# Nanobody mutations at the surface of a cupin domain protein

The target is a cupin domain-containing protein from Bacillales, and the sequence used here may cover just one domain of it. The modelled binding site spans several strands and nearby loops, mixing nonpolar valine and isoleucine side chains with histidines, glutamates and accessible backbone groups.

Target sequence: MKRFKFSRETGKKVTHFDSHFIMTKLVMTDSATHVGMVYLEPGDMIGFHETVVNQLLLVIDGEGEVRGETGSSFPISAGEAVFWEKGEGHETKTAVGLTALVVESETLQPHASLEVK

The binder is a nanobody (VHH) of 123 residues.

Starting sequence: EVQLLESGGGEVQPGGSLRLSCAASGFTFSSYVMSWYRQAPGKQREWVSTIVRDDYTLYAESVKGRFTISRDNAKNTLYLQMSSLRAEDTAVYYCAKADGYFAPQYDQMFDYWGQGTLVTVKP

Predicted structure:
């Protein structure tokens, strides 16, 4: 697995045509893509399972822990993401609650500008 | 309209073999994750096998080495080759299609189901 930060600090300031905002690019893909939201209550989990395409899990709110096949757990919170390659076993759990966006696609890659954590 | 029609079920002796088919229509067959599930009387529906695009296949531990999932994209047909059948394999077998990739081991992730085909393995 690979972990990333997707906060405004990694974004690009846009000022053309009287604009003022920061853009943080999240993903690149050129294949059919599924995007969903997962909502975990305190104590909930996404049980250990193997991905079937590349997956990016982006935490929007709350915090929790992610683990791969090696069993080592890593904290994850709002503004952070984890990338799972096709075939990786993984699990997500939370003590306090967690909301995440899940992007899945065969050719999915995290955008190259994302800060590696 | 998505339609899935299973066939090939029947009665078989222990140690025997059966091949299940699922005729699919109403979508671009080769582009979607397809799975087999089964439900024995009085039990929860359980995942059997999943085929992702191309040669990437997954199996429940209880059937690994005995069952083979495959598909023929030219015929829009999903297959489950079952061998070394046991009494505990007795169930209604369902073909399922998902509109996504998330956790195809969970039956709640599948939006379209066939009517099922019964497999009975004699005691």
């Amino acid at each position: 697995m690979k972990r990333f930060k997707f906060s405004r600090e990694t974004g690009k300031k846009v000022t053309h045509f009287d604009s003022h905002f920061i853009m943080t690019k999240l993903v690149m893909t050129d294949s059919a893509t599924h995007v969903g939201m997962v909502y975990l209550e305190p104590g909930d989990m996404i049980g250990f399972h193997e991905t079937v395409v590349n997956q990016l899990l982006l935490v929007i709110d709350g915090e929790g822990e992610v683990r791969g096949e090696t069993g080592s757990s890593f904290p994850i919170s709002a503004g952070e993401a984890v990338f799972w390659e096709k075939g990786e076993g993984h699990e997500t759990k939370t003590a306090v609650g967690l909301t995440a966006l899940v992007v899945e696609s065969e050719t999915l890659q995290p955008h190259a500008s994302l800060e590696v954590k | 309209e998505v339609q899935l029609l299973e066939s090939g079920g029947g009665e078989v002796q222990p140690g025997g073999s059966l091949r299940l088919s699922c005729a699919a229509s109403g979508f671009t067959f080769s582009s979607y994750v397809m799975s087999w599930y089964r439900q024995a009387p009085g039990k929860q529906r359980e995942w059997v096998s999943t085929i992702v695009r191309d040669d990437y296949t997954l199996y429940a531990e209880s059937v690994k080495g005995r069952f083979t999932i495959s598909r023929d994209n030219a015929k829009n047909t999903l297959y489950l080759q079952m061998s070394s059948l046991r009494a505990e394999d007795t169930a209604v077998y369902y073909c399922a299609k998902a509109d996504g990739y998330f956790a195809p081991q969970y039956d709640q992730m599948f939006d379209y189901w066939g009517q099922g085909t019964l497999v009975t393995v004699k005691p």

Numbering runs sequentially along each chain and follows no antibody scheme. All structures and binding outcomes below are computational estimates, and none has been measured.

At the start, the nanobody's CDR2 loop meets target Thr51, Val52, Lys86 and Glu106. Its CDR3 loop lies along the target segment from Ile46 to Val53 and reaches target Val102 and Glu104. Each candidate is made by mutating the running best, initially the starting nanobody, and is compared with it.

## L58N + Q105H

L58N + Q105H is predicted to weaken binding. In the starting design, binder Leu58 rests against target Val52, while binder Gln105 hydrogen-bonds to the backbone of target Glu50. The candidate cannot be placed reliably on the target, so its contacts are unknown, and either mutation could be responsible.

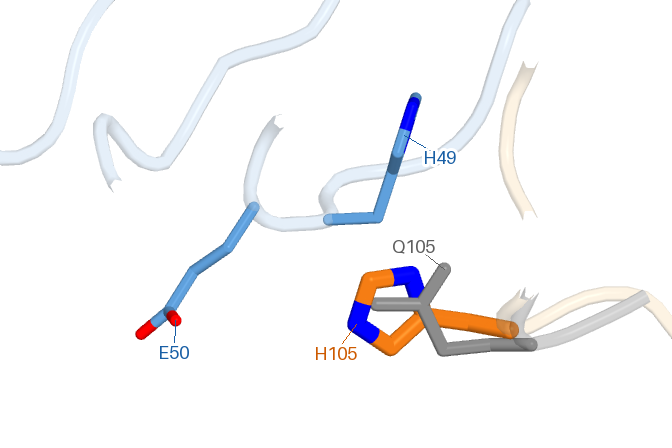
Q105H beside target His49 and Glu50, with the old side chain in gray, the new one in orange and target residues in blue. These views use one predicted model apiece and draw its polar contacts as dashes; a bond that most other predictions lack is treated as absent in the text.

## Q105P

Q105P scores below the starting design and yields no dependable binding geometry. Proline has no side-chain amide to offer the backbone of target Glu50, and it also restricts the shape of the loop. Either effect could account for the decline.

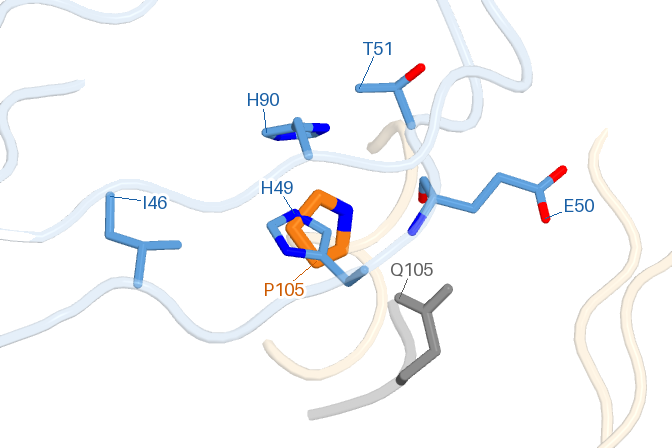
Q105P laid onto the earlier design's pose, near target His49, Glu50 and Thr51.

## R53N + Q105H

With R53N + Q105H, the modelled interaction gets weaker. Neutral asparagine cannot keep the salt bridge from binder Arg53 to target Glu106, and the glutamine that bonds to target Glu50 is replaced again. The candidate's placement is uncertain, and the two effects cannot be separated.

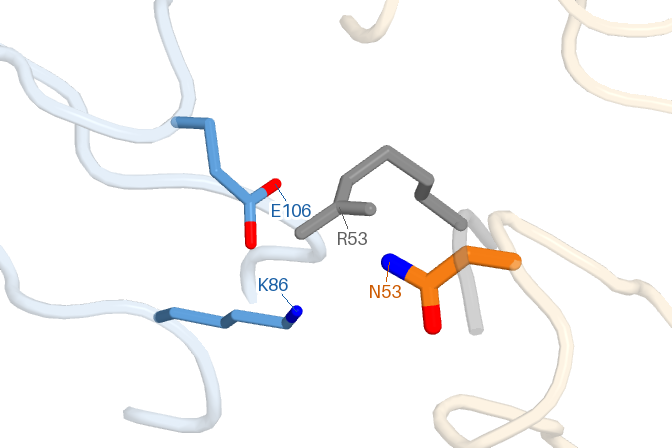
R53N with target Lys86 and Glu106.

## Y101V + A103V

Y101V + A103V is expected to reduce affinity. Binder Tyr101 normally lies across target Val52, Val53 and Glu104, and binder Ala103 sits against target His49. Valine shrinks the first side chain and enlarges the second, which might leave a gap and cause crowding, but there is no trustworthy model of the complex to confirm this.

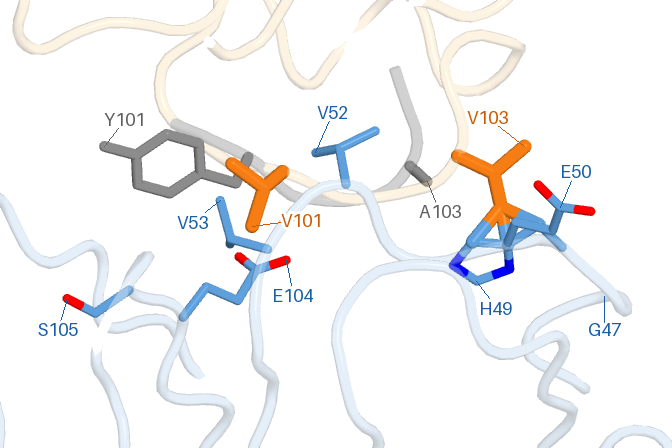
Y101V + A103V among target His49, Val52, Val53 and Glu104.

## D54S + Y56F

D54S + Y56F is predicted to strengthen binding, and this candidate becomes the running best. Binder Asp54 had no consistent partner, whereas Ser54 hydrogen-bonds to target Glu106 through both backbone and side chain. Removing a negative charge near that glutamate plausibly helps.

Binder Phe56 gives up the tyrosine's hydrogen bond to the backbone of target Thr51, but stays against target Val52 and Lys86 and adds Gly87. Binder Leu58 also gains contact with target Glu50. Because the mutations arrive together, the credit belongs to the pair.

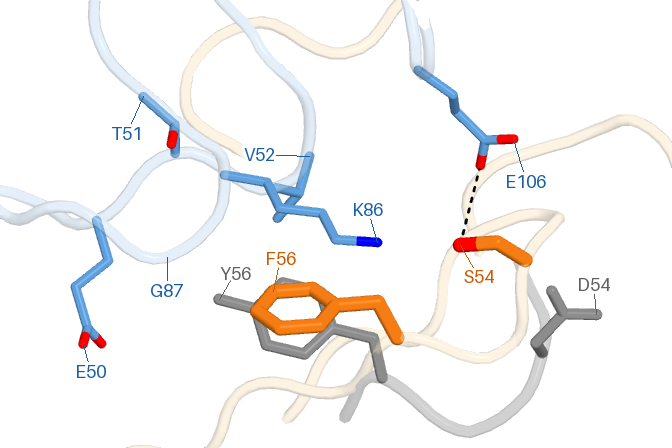
D54S + Y56F with target Thr51, Val52, Lys86, Gly87 and Glu106.

## R53P + Y106F

The modelled interaction gets much stronger with R53P + Y106F, and both mutations are carried forward. By this stage binder Arg53 only grazes target Ala32 and Glu106, so little seems to be sacrificed when proline makes no lasting contact.

At binder position 106, a hydrogen bond to the backbone of target Gly47 gives way to packing against target Ile46, Gly47 and His49. Without its hydroxyl, the ring may settle more closely onto this patch. Elsewhere, binder Tyr101 picks up contact with target Val52, while binder Ser54 loses its backbone hydrogen bond to target Glu106.

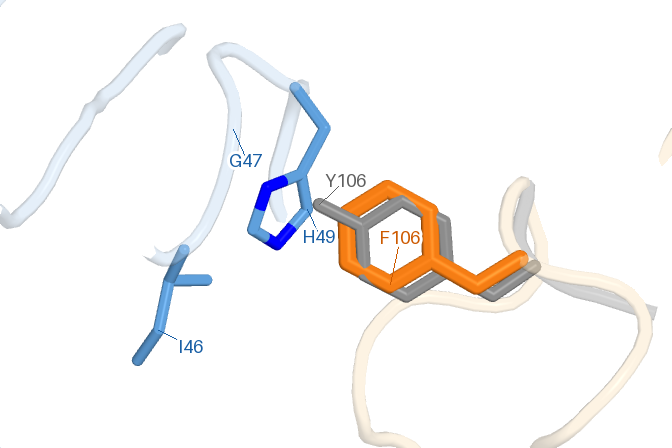
Y106F beside target Ile46, Gly47 and His49.

## Q105Y

Q105Y scores far below the new running best. Binder Gln105 now leans on target His49 as well as bonding to the backbone of target Glu50. With tyrosine there, no reliable complex emerges. A bulky, rigid ring probably cannot present its polar group where the flexible glutamine does.

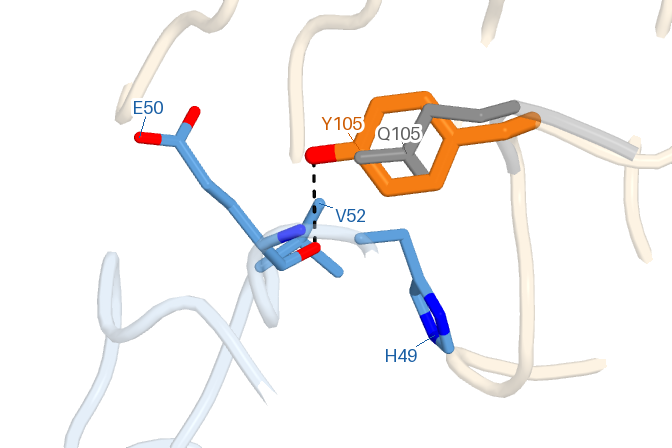
Q105Y near target His49, Glu50 and Val52.

## F106Y

Restoring tyrosine through F106Y is expected to reduce affinity. The hydrogen bond to the backbone of target Gly47 returns, but ring packing against target Ile46, Gly47 and His49 disappears. Binder Asp99 and Tyr101 also lose their contacts with target His34. This reversal isolates position 106 and supports phenylalanine there, suggesting that a hydrogen bond can be worth less than the packing it displaces.

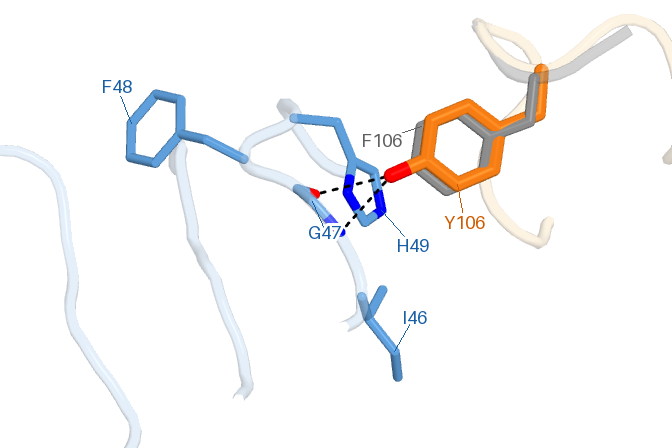
F106Y with target Ile46, Gly47, Phe48 and His49.

## Y101F + Q105S

Y101F + Q105S is predicted to weaken binding greatly. Binder Tyr101, which covers target His34, Val52, Val53 and Glu104, loses its hydroxyl, and serine at binder position 105 is probably too short to reach the backbone of target Glu50. The bound arrangement is unresolved, so neither mutation can be singled out.

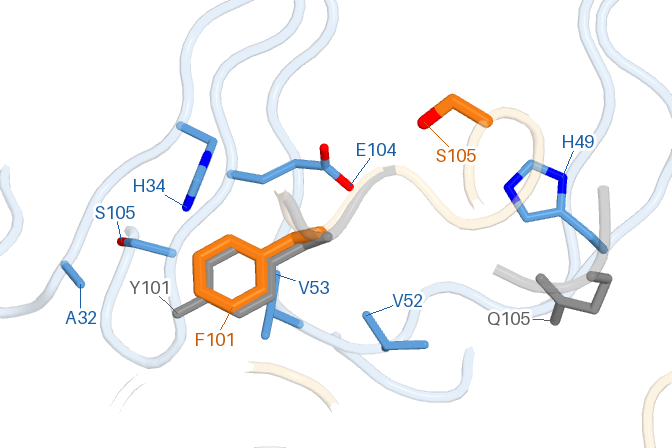
Y101F + Q105S among target His34, His49, Val52, Val53 and Glu104.

## A103W

A103W makes the modelled interaction much weaker. Alanine fits against target His49, whereas tryptophan reaches target Val38 and Ile46 instead. Its neighbors suffer: binder Tyr101 loses target Val52, binder Phe102 loses target Ile46, and binder Phe106 loses target Gly47. The large indole appears to gain its own contacts by unsettling the surrounding loop.

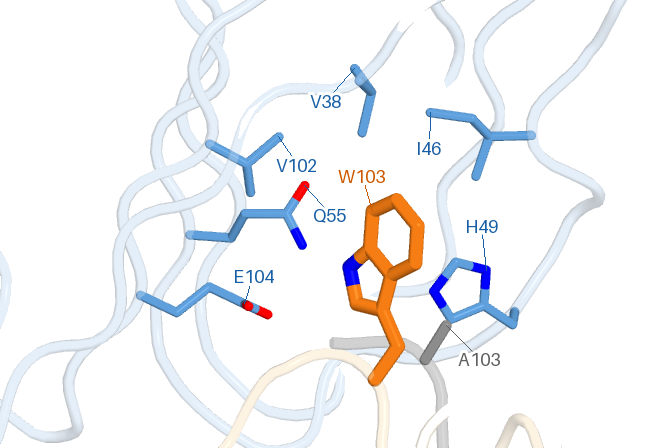
A103W with target Val38, Ile46 and His49.

## D99G + G100L

D99G + G100L scores below the running best. The backbone hydrogen bond from binder Asp99 to target His34 fades to a glancing contact with glycine, while binder Leu100 presses on the histidine that Gly100 only brushed. Binder Tyr101 gains a backbone hydrogen bond to the same histidine, and binder Ser54 gains packing against target Glu106. These contacts do not readily explain the decline, although moving a glycine may alter the loop's preferred shape.

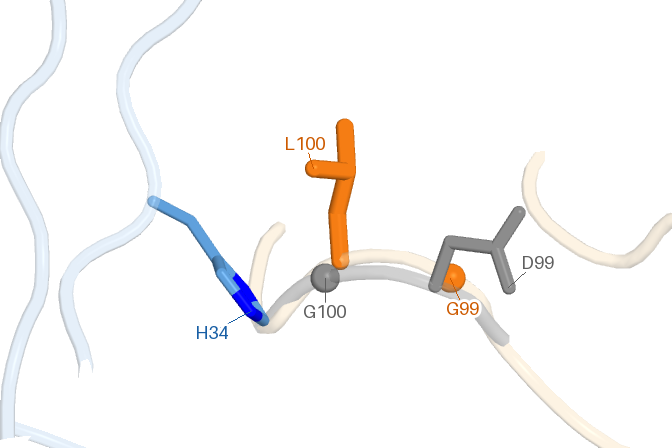
D99G + G100L beside target His34.

## Q105N

Q105N is expected to reduce affinity sharply. Asparagine keeps the amide but is one methylene shorter, and it only skims target His49 and Glu50, where glutamine provides packing and a hydrogen bond. The comparison suggests that this position depends on reach as well as on a suitable polar group.

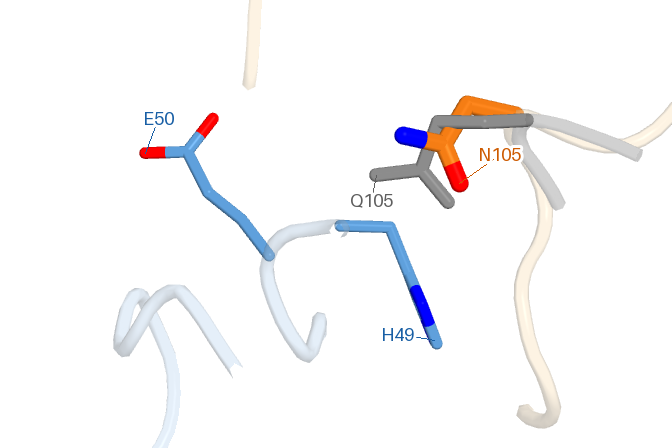
Q105N next to target His49 and Glu50.

## V52I + Y101W

Binding is predicted to weaken with V52I + Y101W. Binder Ile52 still meets target Val52, and binder Trp101 covers target His34, Val52, Val53 and Glu104 just as tyrosine does. The unchanged partners leave the result unexplained, though they show that the added bulk reaches no new residue.

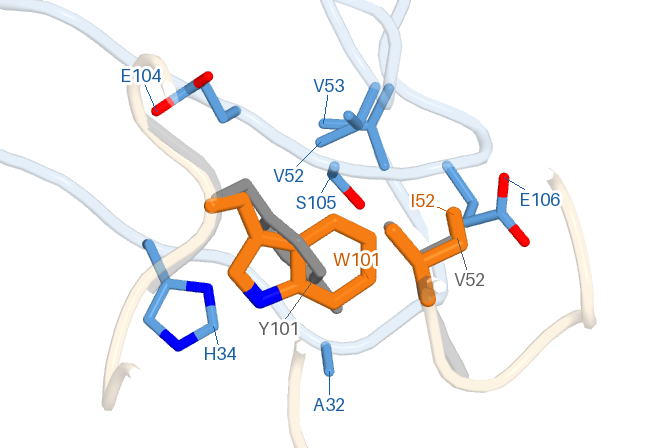
V52I + Y101W with target His34, Val52, Val53 and Glu104.

## F56Y + A103S

F56Y + A103S scores far below the running best. Each mutation adds a hydroxyl. Binder Tyr56 keeps target Val52 and Lys86 but loses Gly87, without recovering its earlier bond to target Thr51. Binder Ser103 stays against target His49 and hydrogen-bonds to it, while binder Phe106 loses target Gly47. The new bond may not repay the lost packing and the cost of taking polar groups out of water.

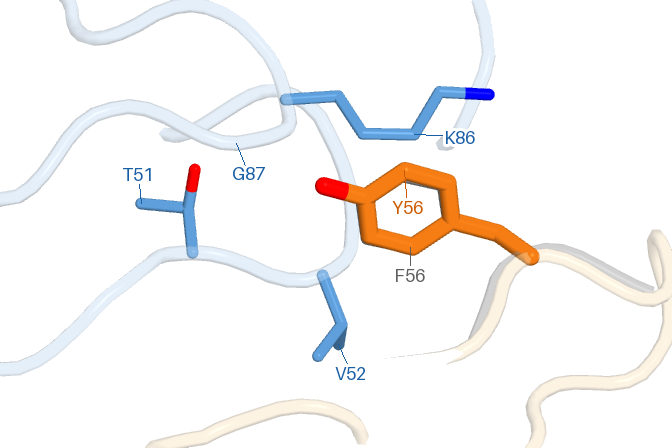
F56Y near target Thr51, Val52, Lys86 and Gly87.

## V52M + Y101F

The modelled interaction gets far weaker with V52M + Y101F. Binder Met52 maintains contact with target Val52, but binder Phe101 loses that valine while retaining target His34, Val53 and Glu104. The hydrogen bond from binder Ser54 to target Glu106 also goes. Both candidates containing Y101F fare poorly, which hints that the hydroxyl is useful, although neither tests it alone.

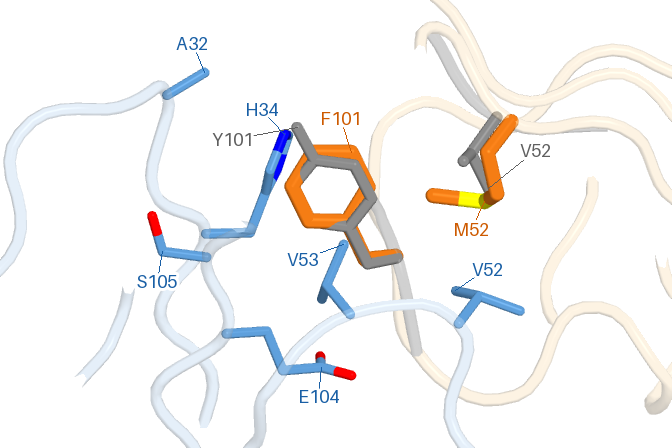
V52M + Y101F among target His34, Val52, Val53 and Glu104.

## V52F + F102K

V52F + F102K is expected to reduce affinity substantially, and the model finds no convincing placement. In the running best, binder Phe102 nestles against target Ile46, Val102 and Glu104, and its backbone hydrogen-bonds to that glutamate. Lysine might complement the glutamate's charge, but is probably a poor substitute for a ring between nonpolar side chains. Phenylalanine at binder position 52 could also crowd target Val52.

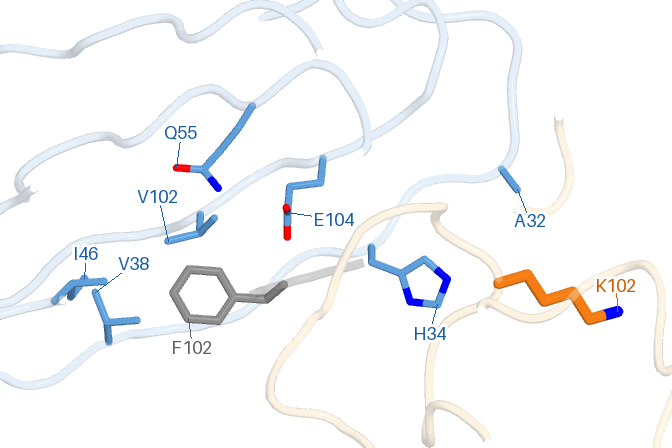
F102K laid onto the earlier design's pose, with target Ile46, Val102 and Glu104.

## F110M

F110M is expected to enhance affinity, and this candidate becomes the running best. Neither phenylalanine nor methionine at this CDR3 position makes a persistent contact with the target, so direct contacts do not explain the gain. An indirect effect on how the loop sits against the nanobody is possible.

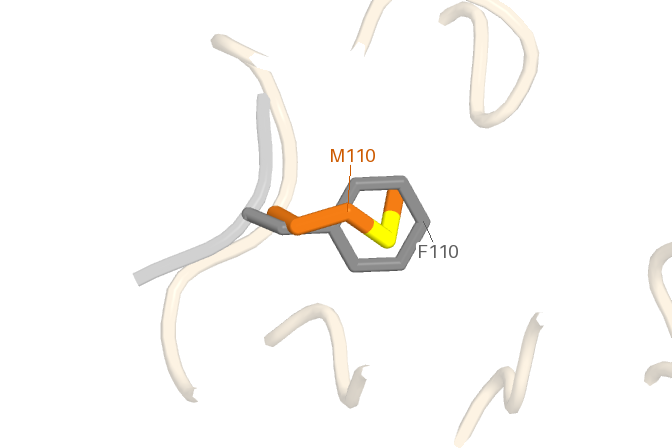
F110M, with no target residue close enough to be drawn.

## F56Q + F102K

F56Q + F102K is predicted to weaken binding severely. It removes the binder ring lying on target Val52, Lys86 and Gly87, along with the one lying on target Ile46, Val102 and Glu104. Flexible polar chains probably replace that packing poorly, though the new geometry is too uncertain to inspect. F102K again comes with another mutation, so its own share is unknown.

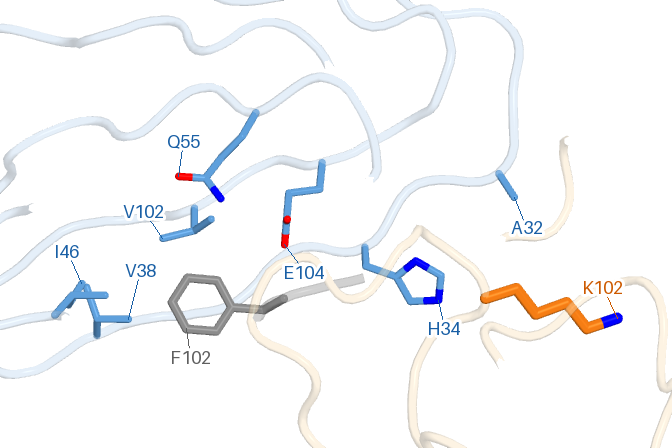
F102K overlaid on the earlier design's pose, near target Val38, Ile46, Val102 and Glu104.

## What the predictions favor at this site

The best design overall carries R53P + D54S + Y56F + Y106F + F110M. It scores far above the starting design, and its interface is predicted with confidence.

Final sequence: EVQLLESGGGEVQPGGSLRLSCAASGFTFSSYVMSWYRQAPGKQREWVSTIVPSDFTLYAESVKGRFTISRDNAKNTLYLQMSSLRAEDTAVYYCAKADGYFAPQFDQMMDYWGQGTLVTVKP

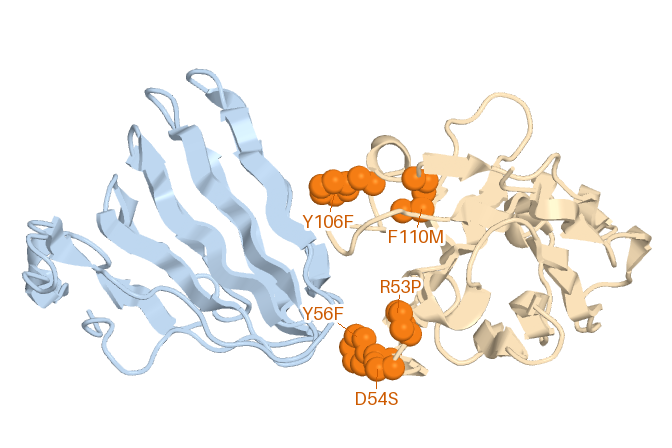
The whole final complex, with the target in pale blue, the binder in pale orange and side chains that differ from the start as orange spheres.

In CDR3, the predictions favor aromatic packing. Binder Tyr101 spans target His34, Val52, Val53 and Glu104, binder Phe102 meets target Ile46, Val102 and Glu104, and binder Phe106 lies on target Gly47 and His49, where it is preferred to tyrosine. Between these rings, binder position 103 favors a small nonpolar alanine against target His49. Binder position 105 favors glutamine, whose length lets it bond to the backbone of target Glu50; every candidate that replaces it scores lower.

Target Val52 is a nonpolar hub, contacted by binder Val52, Phe56, Leu58, Tyr101 and Pro104. In CDR2, the favored combination pairs Phe56 with a small, neutral Ser54 that hydrogen-bonds to target Glu106. Binder Pro53 and Met110 make no regular contact with the target, and of the two only Met110 has a predicted benefit shown on its own.

The predictions argue against a bulky residue at binder position 103, a shorter or ring-shaped one at 105, and a hydroxyl on the ring at 106. Less directly, paired mutations caution against lysine at binder position 102, larger residues at 52 and replacing Tyr101. At this site, an added hydrogen bond or contact is generally not favored when it costs the packing already in place.